Reshaping a minibinder for a Pseudomonadota protein

The starting design is a helical minibinder of 76 residues that rests its second and third helices against a conserved domain protein from Pseudomonadota. All structures and outcomes here come from comparing computer predictions, and none is measured.

Target sequence: MSEEQLEYDPEWTLATLNDAKEALEDLIAQVEDSPEEVKEILEENIANVYAKLNYAFNSAKDGPDALLSMPDDELVAFPSVLPLKHKVEFEEKDEEKPDEVQ

Starting binder: MSEAERVFEEMMKTPEGREVLRKIHEAGKKAERSGDPALRRQYIFGAKFMVKRLRPDIKNPDAFVDYAAEVLKALQ

Predicted complex (target, then binder):
């Protein structure tokens, strides 16, 4: 009879969630210090917060051994139950802008 | 000799210690190979957590892991 009673690691989960919390608090502090640079701050740092949350979720079952056994793509992947696969298409250039600004 | 140097040499002497060092080495290699800066930090974070859990007697486990990762990288 095989045993699987320790397949979730709450201590590891708390550690990784706290790490994500600290990253978010650092991000908030950066915005507070330099609110005029919020776009650049978010673009440079928000992915780190997402990665830490995804990592916490995806490694919770295996604990720190997930780092050695899971591919990088699976460790940072958004959980399949989160509908964040929203693609935004932007037009690159506005050279169609009329010559009205003369 | 620093705590990190003593712990490293102690771990090399047993199969259990060498397994811990192997995991630190693998975490360091995954951190270097990852193109994602966020994930690079997470691999080292996991190694540090593992050592803190396994060896609560180490006064500065973060420094030990950083030392061990660098030594193992130099040795290949």
């Amino acid at each position: 009879m095989s045993e699987e009673q320790l397949e979730y690691d709450p201590e590891w989960t708390l550690a990784t969630l706290n790490d994500a919390k600290e990253a978010l608090e650092d991000l908030i502090a950066q915005v507070e210090d330099s609110p005029e640079e919020v776009k650049e701050i978010l673009e440079e740092n928000i992915a780190n917060v997402y990665a830490k949350l995804n990592y916490a979720f995806n490694s919770a079952k295996d604990g720190p051994d997930a780092l050695l056994s899971m591919p990088d793509d699976e460790l940072v992947a958004f959980p399949s139950v989160l509908p964040l696969k929203h693609k935004v298409e932007f037009e690159e250039k506005d050279e169609e802008k009329p010559d009205e600004v003369q | 000799m620093s705590e990190a140097e003593r712990v490293f040499e102690e771990m090399m002497k047993t199969p259990e210690g060498r397994e811990v060092l192997r995991k630190i080495h693998e975490a360091g290699k995954k951190a270097e190979r990852s193109g994602d800066p966020a994930l690079r930090r997470q691999y080292i974070f996991g190694a540090k957590f593992m050592v803190k859990r396994l060896r609560p007697d180490i006064k500065n486990p973060d420094a030990f892991v950083d030392y061990a990762a660098e030594v193992l990288k130099a040795l290949q």

The binder's third helix runs from Leu39, beside target Leu75 and Val76, past Phe45 and Phe49 on target Trp12, to Arg53, beside target Asp9 and Glu11. From the second helix, Lys23 and Lys30 reach the target between Asp65 and Met70. Each step alters the best design so far, called the parent.

The first substitution, Phe49Val, replaces a ring lying against target Glu11, Trp12, Ala15 and Pro64. The variant is predicted to bind worse. It cannot be placed reliably on the target, perhaps because valine is too short to cover this patch.

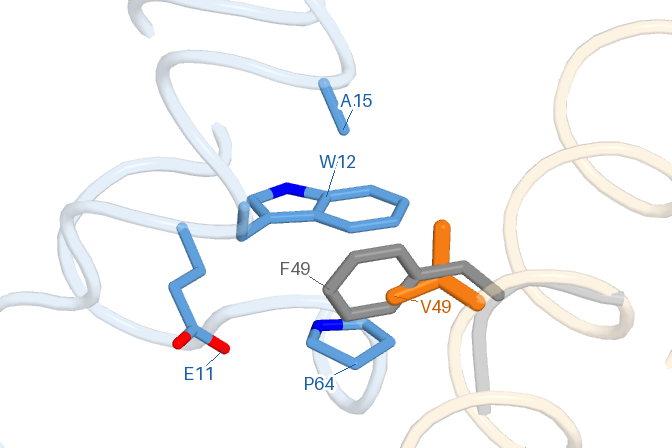
Phe49Val near target Glu11, Trp12, Ala15 and Pro64, with the old side chain gray, the new one orange and target residues blue. In every panel, a dashed line is a polar contact in that particular model; some don't hold up in repeat predictions, and the text doesn't count them.

Next come Arg41His and Phe45Leu. Arg41 hydrogen-bonds to target Asn48, while Phe45 covers target Trp12, Ala15, Thr16 and Asp19. The calculation favors the pair, and both carry forward. His41 hydrogen-bonds to target Asp19 and Lys52, and Leu45 keeps the ring's partners except Ala15. Histidine can both donate and accept hydrogen bonds, which may suit these oppositely charged neighbors, though neither substitution can be credited alone.

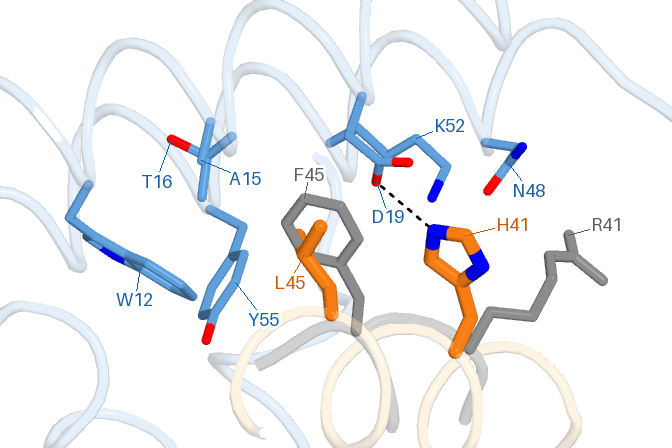
Arg41His and Phe45Leu among target Trp12, Thr16, Asp19, Asn48 and Lys52.

Tyr43Arg changes a residue that touches target Leu67 and hydrogen-bonds to Asp72. This is predicted to diminish binding. Arg43 forms a salt bridge with target Asp72 and bonds to the backbone of Leu67 and Met70, but binder Lys30 loses its links to Leu67 and Asp72. The positive side chains probably compete for one site.

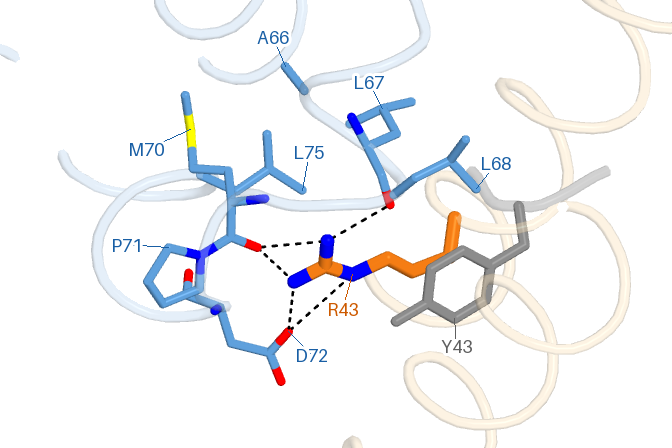
Tyr43Arg beside target Leu67, Met70, Asp72 and Leu75.

Lys23Ile replaces a lysine that pairs with target Asp65 and leans on Leu68. The calculation disfavors it. Isoleucine only grazes Leu68, and the missing salt bridge is a likely cost.

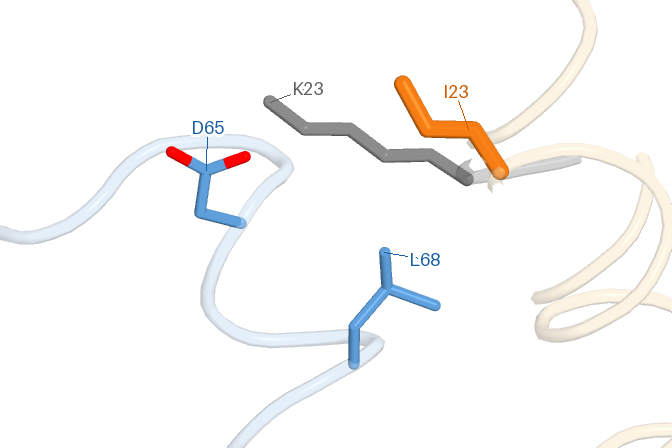
Lys23Ile opposite target Asp65 and Leu68.

Gln42Leu alters a side chain resting on target Tyr55. It is predicted to boost binding and joins the parent. Leucine keeps Tyr55 and adds target Trp12 and Leu67, suggesting that these largely nonpolar surroundings prefer a hydrocarbon to an amide.

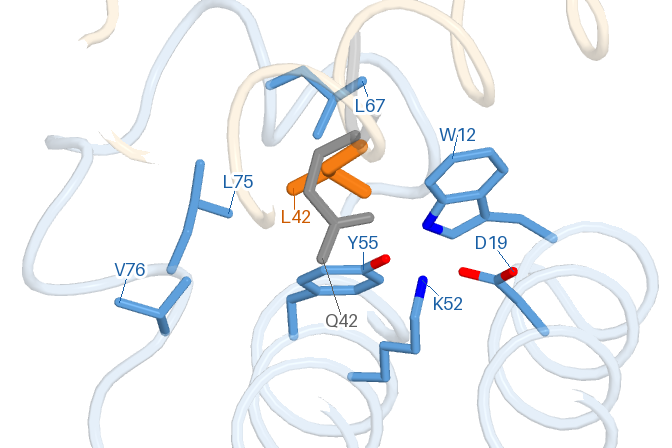
Gln42Leu among target Trp12, Tyr55 and Leu67.

Ser34Leu and Leu39Lys arrive together. Ser34 just brushes target Asp72, whereas Leu39 sits against Asp72, Leu75 and Val76. The result is predicted to bind far worse. Leu34 settles on Asp72, but Lys39 hardly reaches Val76, and binder Leu42 leaves target Trp12 and Leu67. Lost hydrophobic packing may outweigh the new contact.

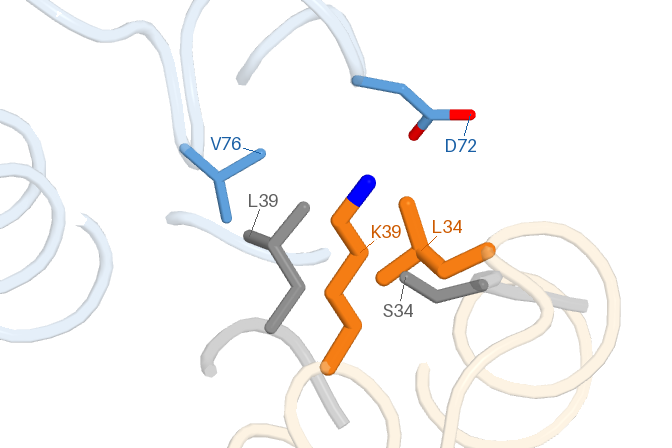
Ser34Leu and Leu39Lys near target Asp72 and Val76, with the old binder overlaid on the new pose.

The next step takes Leu39Lys alone, again replacing the leucine on target Asp72, Leu75 and Val76. It is strongly disfavored by the calculation. Lysine touches Asp72 and Val76 but gives up Leu75 and forms no salt bridge, so its charge seems a poor trade for nonpolar contact.

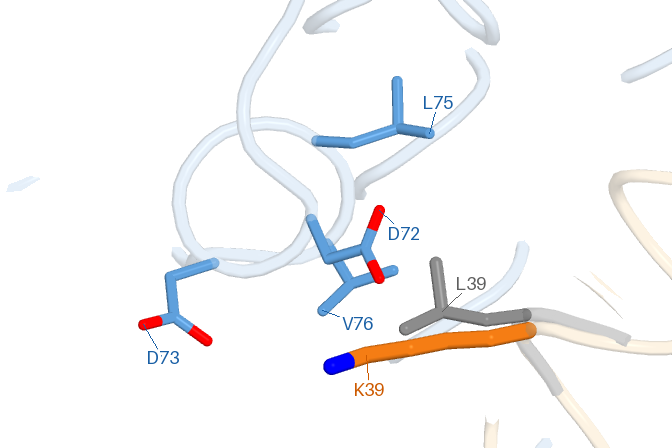
Leu39Lys beside target Asp72, Leu75 and Val76.

His41Arg and Arg53His change, respectively, the residue bonded to target Asp19 and Lys52 and the one salt-bridged to target Asp9 and Glu11. Together they are predicted to diminish binding sharply. Arg41 pairs with target Asp19 and Glu22 but sits close to the positive Lys52, while His53 scarcely meets Asp9. Both repulsion and the lost salt bridges could contribute.

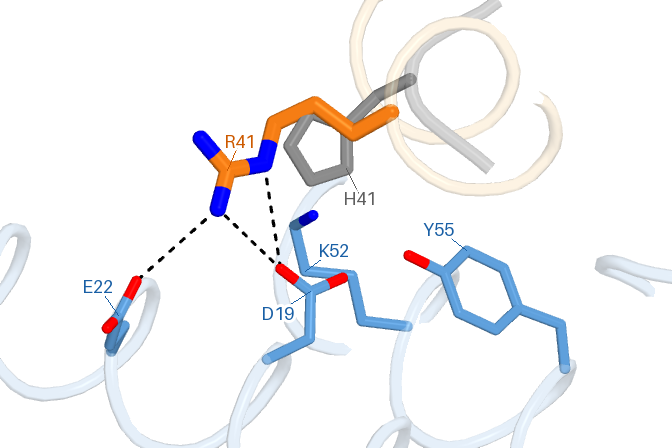
His41Arg near target Asp19, Glu22 and Lys52.

Phe49Tyr adds a hydroxyl to the ring on target Glu11, Trp12, Ala15 and Pro64. Predicted binding is much worse. Tyrosine hydrogen-bonds to target Asp9 but loses Ala15, and binder Arg53 loses its salt bridge to Glu11. The hydroxyl may disturb a close fit around the plain ring.

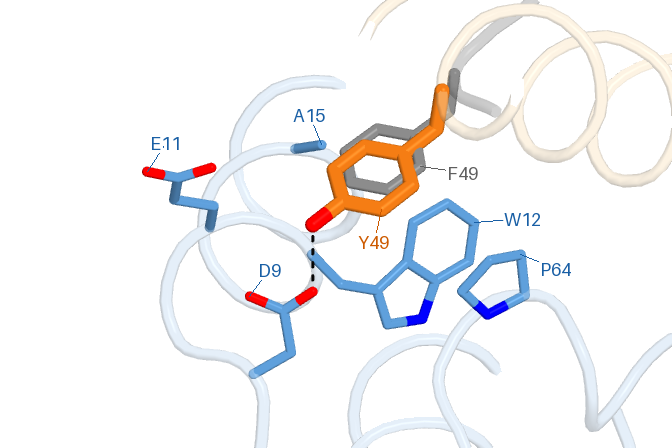
Phe49Tyr with target Asp9, Glu11, Trp12, Ala15 and Pro64.

Leu39His puts a polar ring where leucine meets target Asp72, Leu75 and Val76. The calculation heavily disfavors this. Histidine retains only Val76, and binder Leu42 comes away from target Trp12 and Leu67. As with lysine, a polar residue here appears to spoil the packing on Leu75.

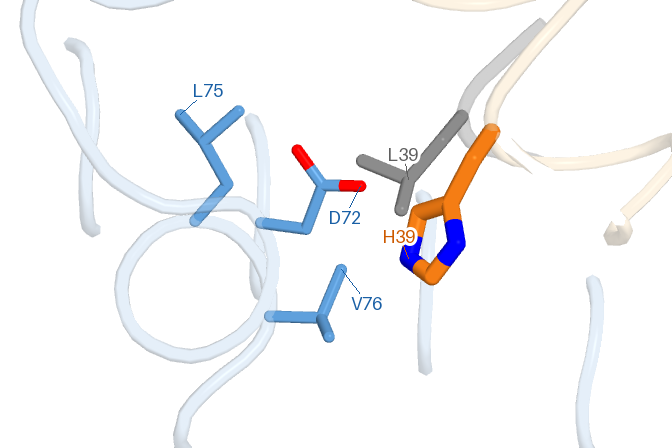
Leu39His beside target Asp72, Leu75 and Val76.

Leu45Ala and Gly46Ala shift bulk along the helix. Leu45 lies on target Trp12 and Asp19, and Gly46 skims Trp12 and Leu67. This variant is predicted to bind far worse. Ala46 now presses on Trp12 and Leu67, but Ala45 makes only glancing contact, and binder His41 loses its bond to Asp19. An added methyl group apparently cannot replace the neighboring leucine.

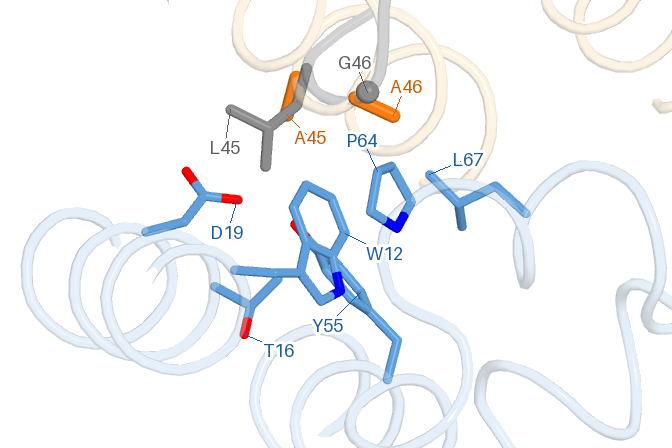
Leu45Ala and Gly46Ala near target Trp12, Asp19 and Leu67.

Leu45Gly removes the side chain on target Trp12 and Asp19 altogether. It is predicted to diminish binding greatly. Glycine makes no lasting contact, probably leaving a gap, and its flexibility may also loosen the helix.

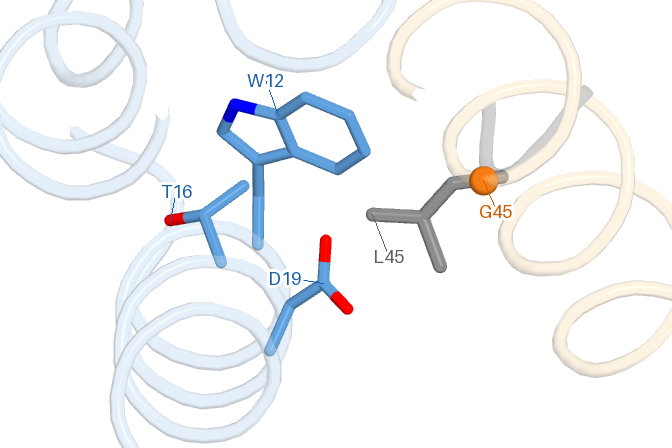
Leu45Gly opposite target Trp12, Thr16 and Asp19.

Another step combines Leu42Lys, Leu45Tyr and Arg53Phe. In the parent, Leu42 touches target Trp12, Tyr55 and Leu67, Leu45 touches target Trp12 and Asp19, and Arg53 pairs with target Asp9 and Glu11. The trio is strongly disfavored by the calculation. The binder shifts, putting Lys42 on target Leu75 and Val76, Tyr45 on target Lys52 and Tyr55, and Phe53 on the patch around target Trp12. These contacts seemingly fail to repay the lost packing and salt bridges, though the individual effects cannot be separated.

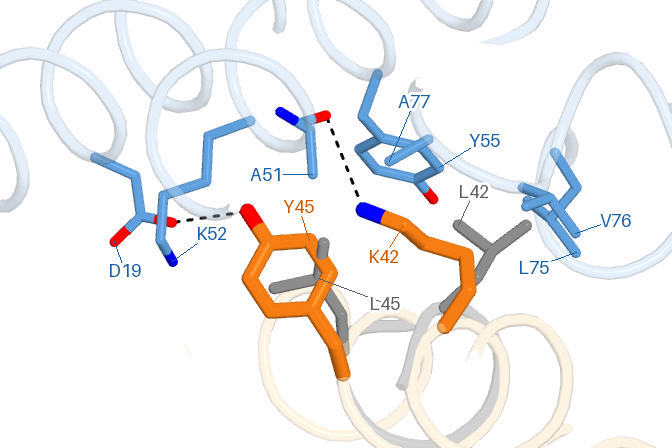
Leu42Lys and Leu45Tyr near target Asp19, Lys52, Tyr55 and Val76, with the old binder overlaid on the new pose.

Leu42Glu, Phe49Met and Met50Tyr change the leucine on target Trp12, Tyr55 and Leu67, the ring on target Glu11, Trp12, Ala15 and Pro64, and the methionine on Pro64. The combination is predicted to bind much worse. No dependable arrangement emerges, so contacts cannot explain it, although burying a glutamate could be costly.

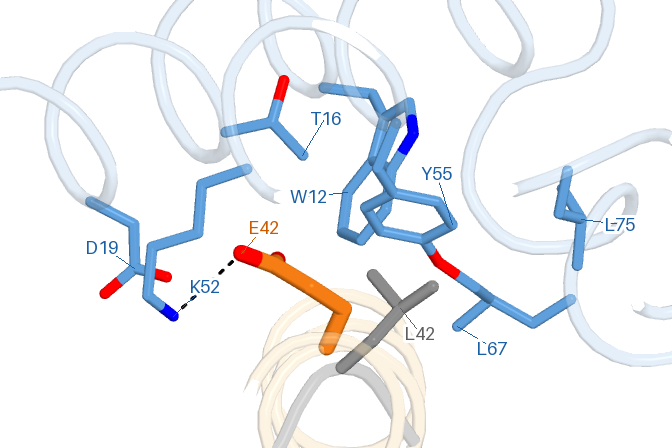
Leu42Glu with target Trp12, Tyr55 and Leu67.

Leu42Ile and Phe49Val put beta-branched residues in place of side chains that both touch target Trp12. The calculation disfavors them by a wide margin. The binder's placement is again uncertain, as with Phe49Val in an earlier parent, so isoleucine's share is unknown.

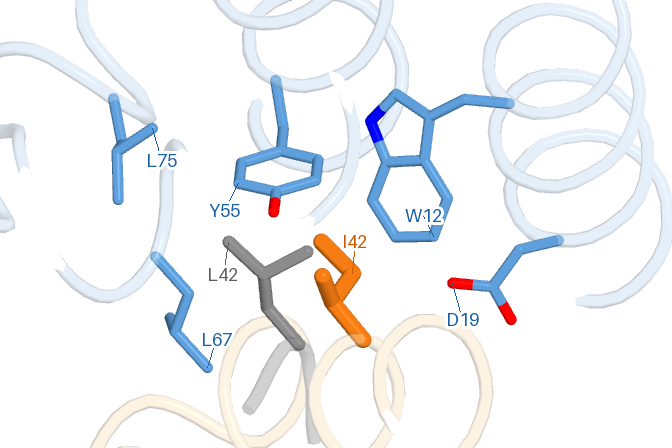
Leu42Ile with target Trp12, Tyr55 and Leu67.

Val7Ile, Ala27Ser and Leu42Phe follow. Val7 has no stable target contact, Ala27 grazes target Leu68, and Leu42 lies on target Trp12, Tyr55 and Leu67. This set is predicted to bind better and becomes the parent. Ile7 stays off the interface, Ser27 nestles against target Leu67 and Leu68, and Phe42 meets target Lys52, Tyr55 and Val76. Binder Lys30 regains its salt bridge to target Asp72, while binder Leu39 and Tyr43 shed contacts. The aromatic packing or a closer second helix may help, but no substitution is tested alone.

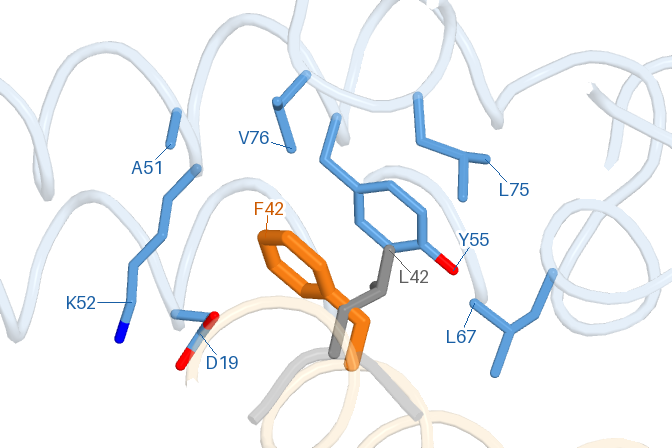
Leu42Phe among target Lys52, Tyr55 and Val76.

Lys30Trp replaces the lysine that bonds to the target backbone at Leu67 and Met70 and pairs with Asp72. It is predicted to diminish binding. Tryptophan merely rests on Asp72, suggesting that bulk cannot stand in for a charged hydrogen-bond donor.

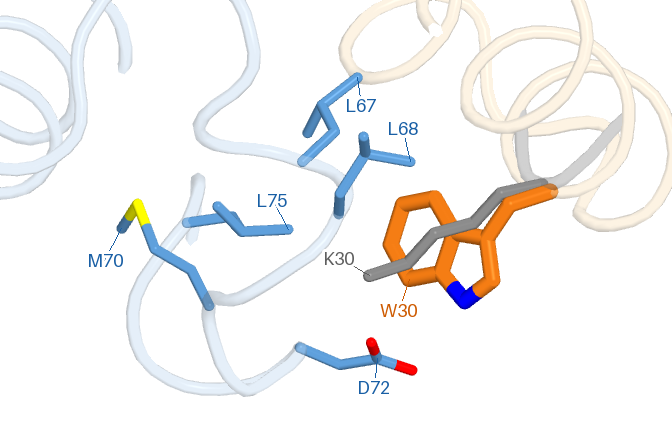
Lys30Trp near target Leu67, Met70 and Asp72.

Leu45Ile moves the branch point of the side chain on target Trp12, Thr16 and Asp19. The variant is predicted to bind far worse. Isoleucine loses Thr16, and binder His41 no longer lies against target Lys52. Shape probably matters, though such modest contact changes do not fully explain so large an effect.

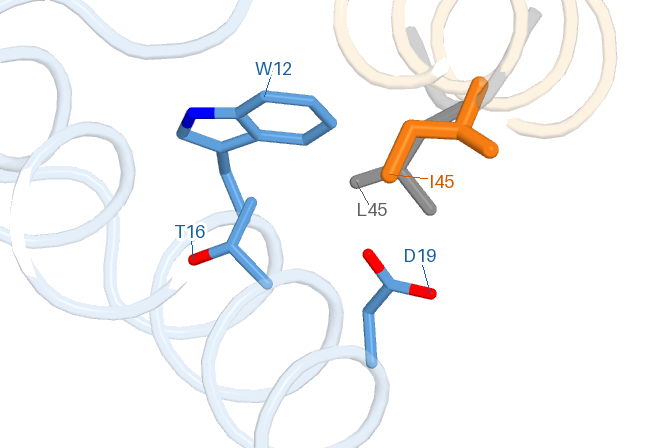
Leu45Ile against target Trp12, Thr16 and Asp19.

The best design overall carries Val7Ile, Ala27Ser, Arg41His, Gln42Phe (by way of leucine) and Phe45Leu. Its interface is confidently modelled, and it is predicted to bind far better than the start.

Final binder: MSEAERIFEEMMKTPEGREVLRKIHESGKKAERSGDPALRHFYILGAKFMVKRLRPDIKNPDAFVDYAAEVLKALQ

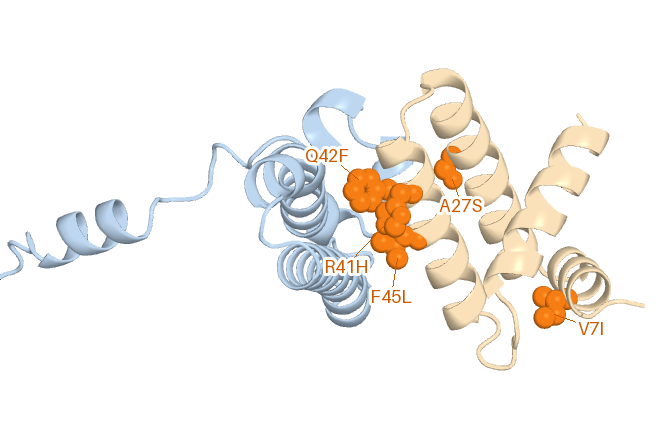
The final complex, with the target pale blue, the binder pale orange and side chains that differ from the start as orange spheres.

For this target, the predictions favor a hydrophobic stripe along the binder's third helix: Leu39 near target Asp72, leucine or phenylalanine at 42 against target Tyr55, and Leu45 and Phe49 around target Trp12. Polar partners border that stripe in the favored design. His41 bridges target Asp19 and Lys52, Lys23 pairs with target Asp65, Lys30 with target Asp72 and nearby backbone, and Arg53 with target Asp9 and Glu11.

The predictions argue against polar residues at binder position 39, shrinking or beta-branching at 45, and valine or tyrosine at 49. They also favor keeping the lysines at 23 and 30 over hydrophobic replacements, without crowding Lys30 with an arginine at 43. Although the target is acidic, positive charge appears to help only where it has a partner of its own and displaces no packing.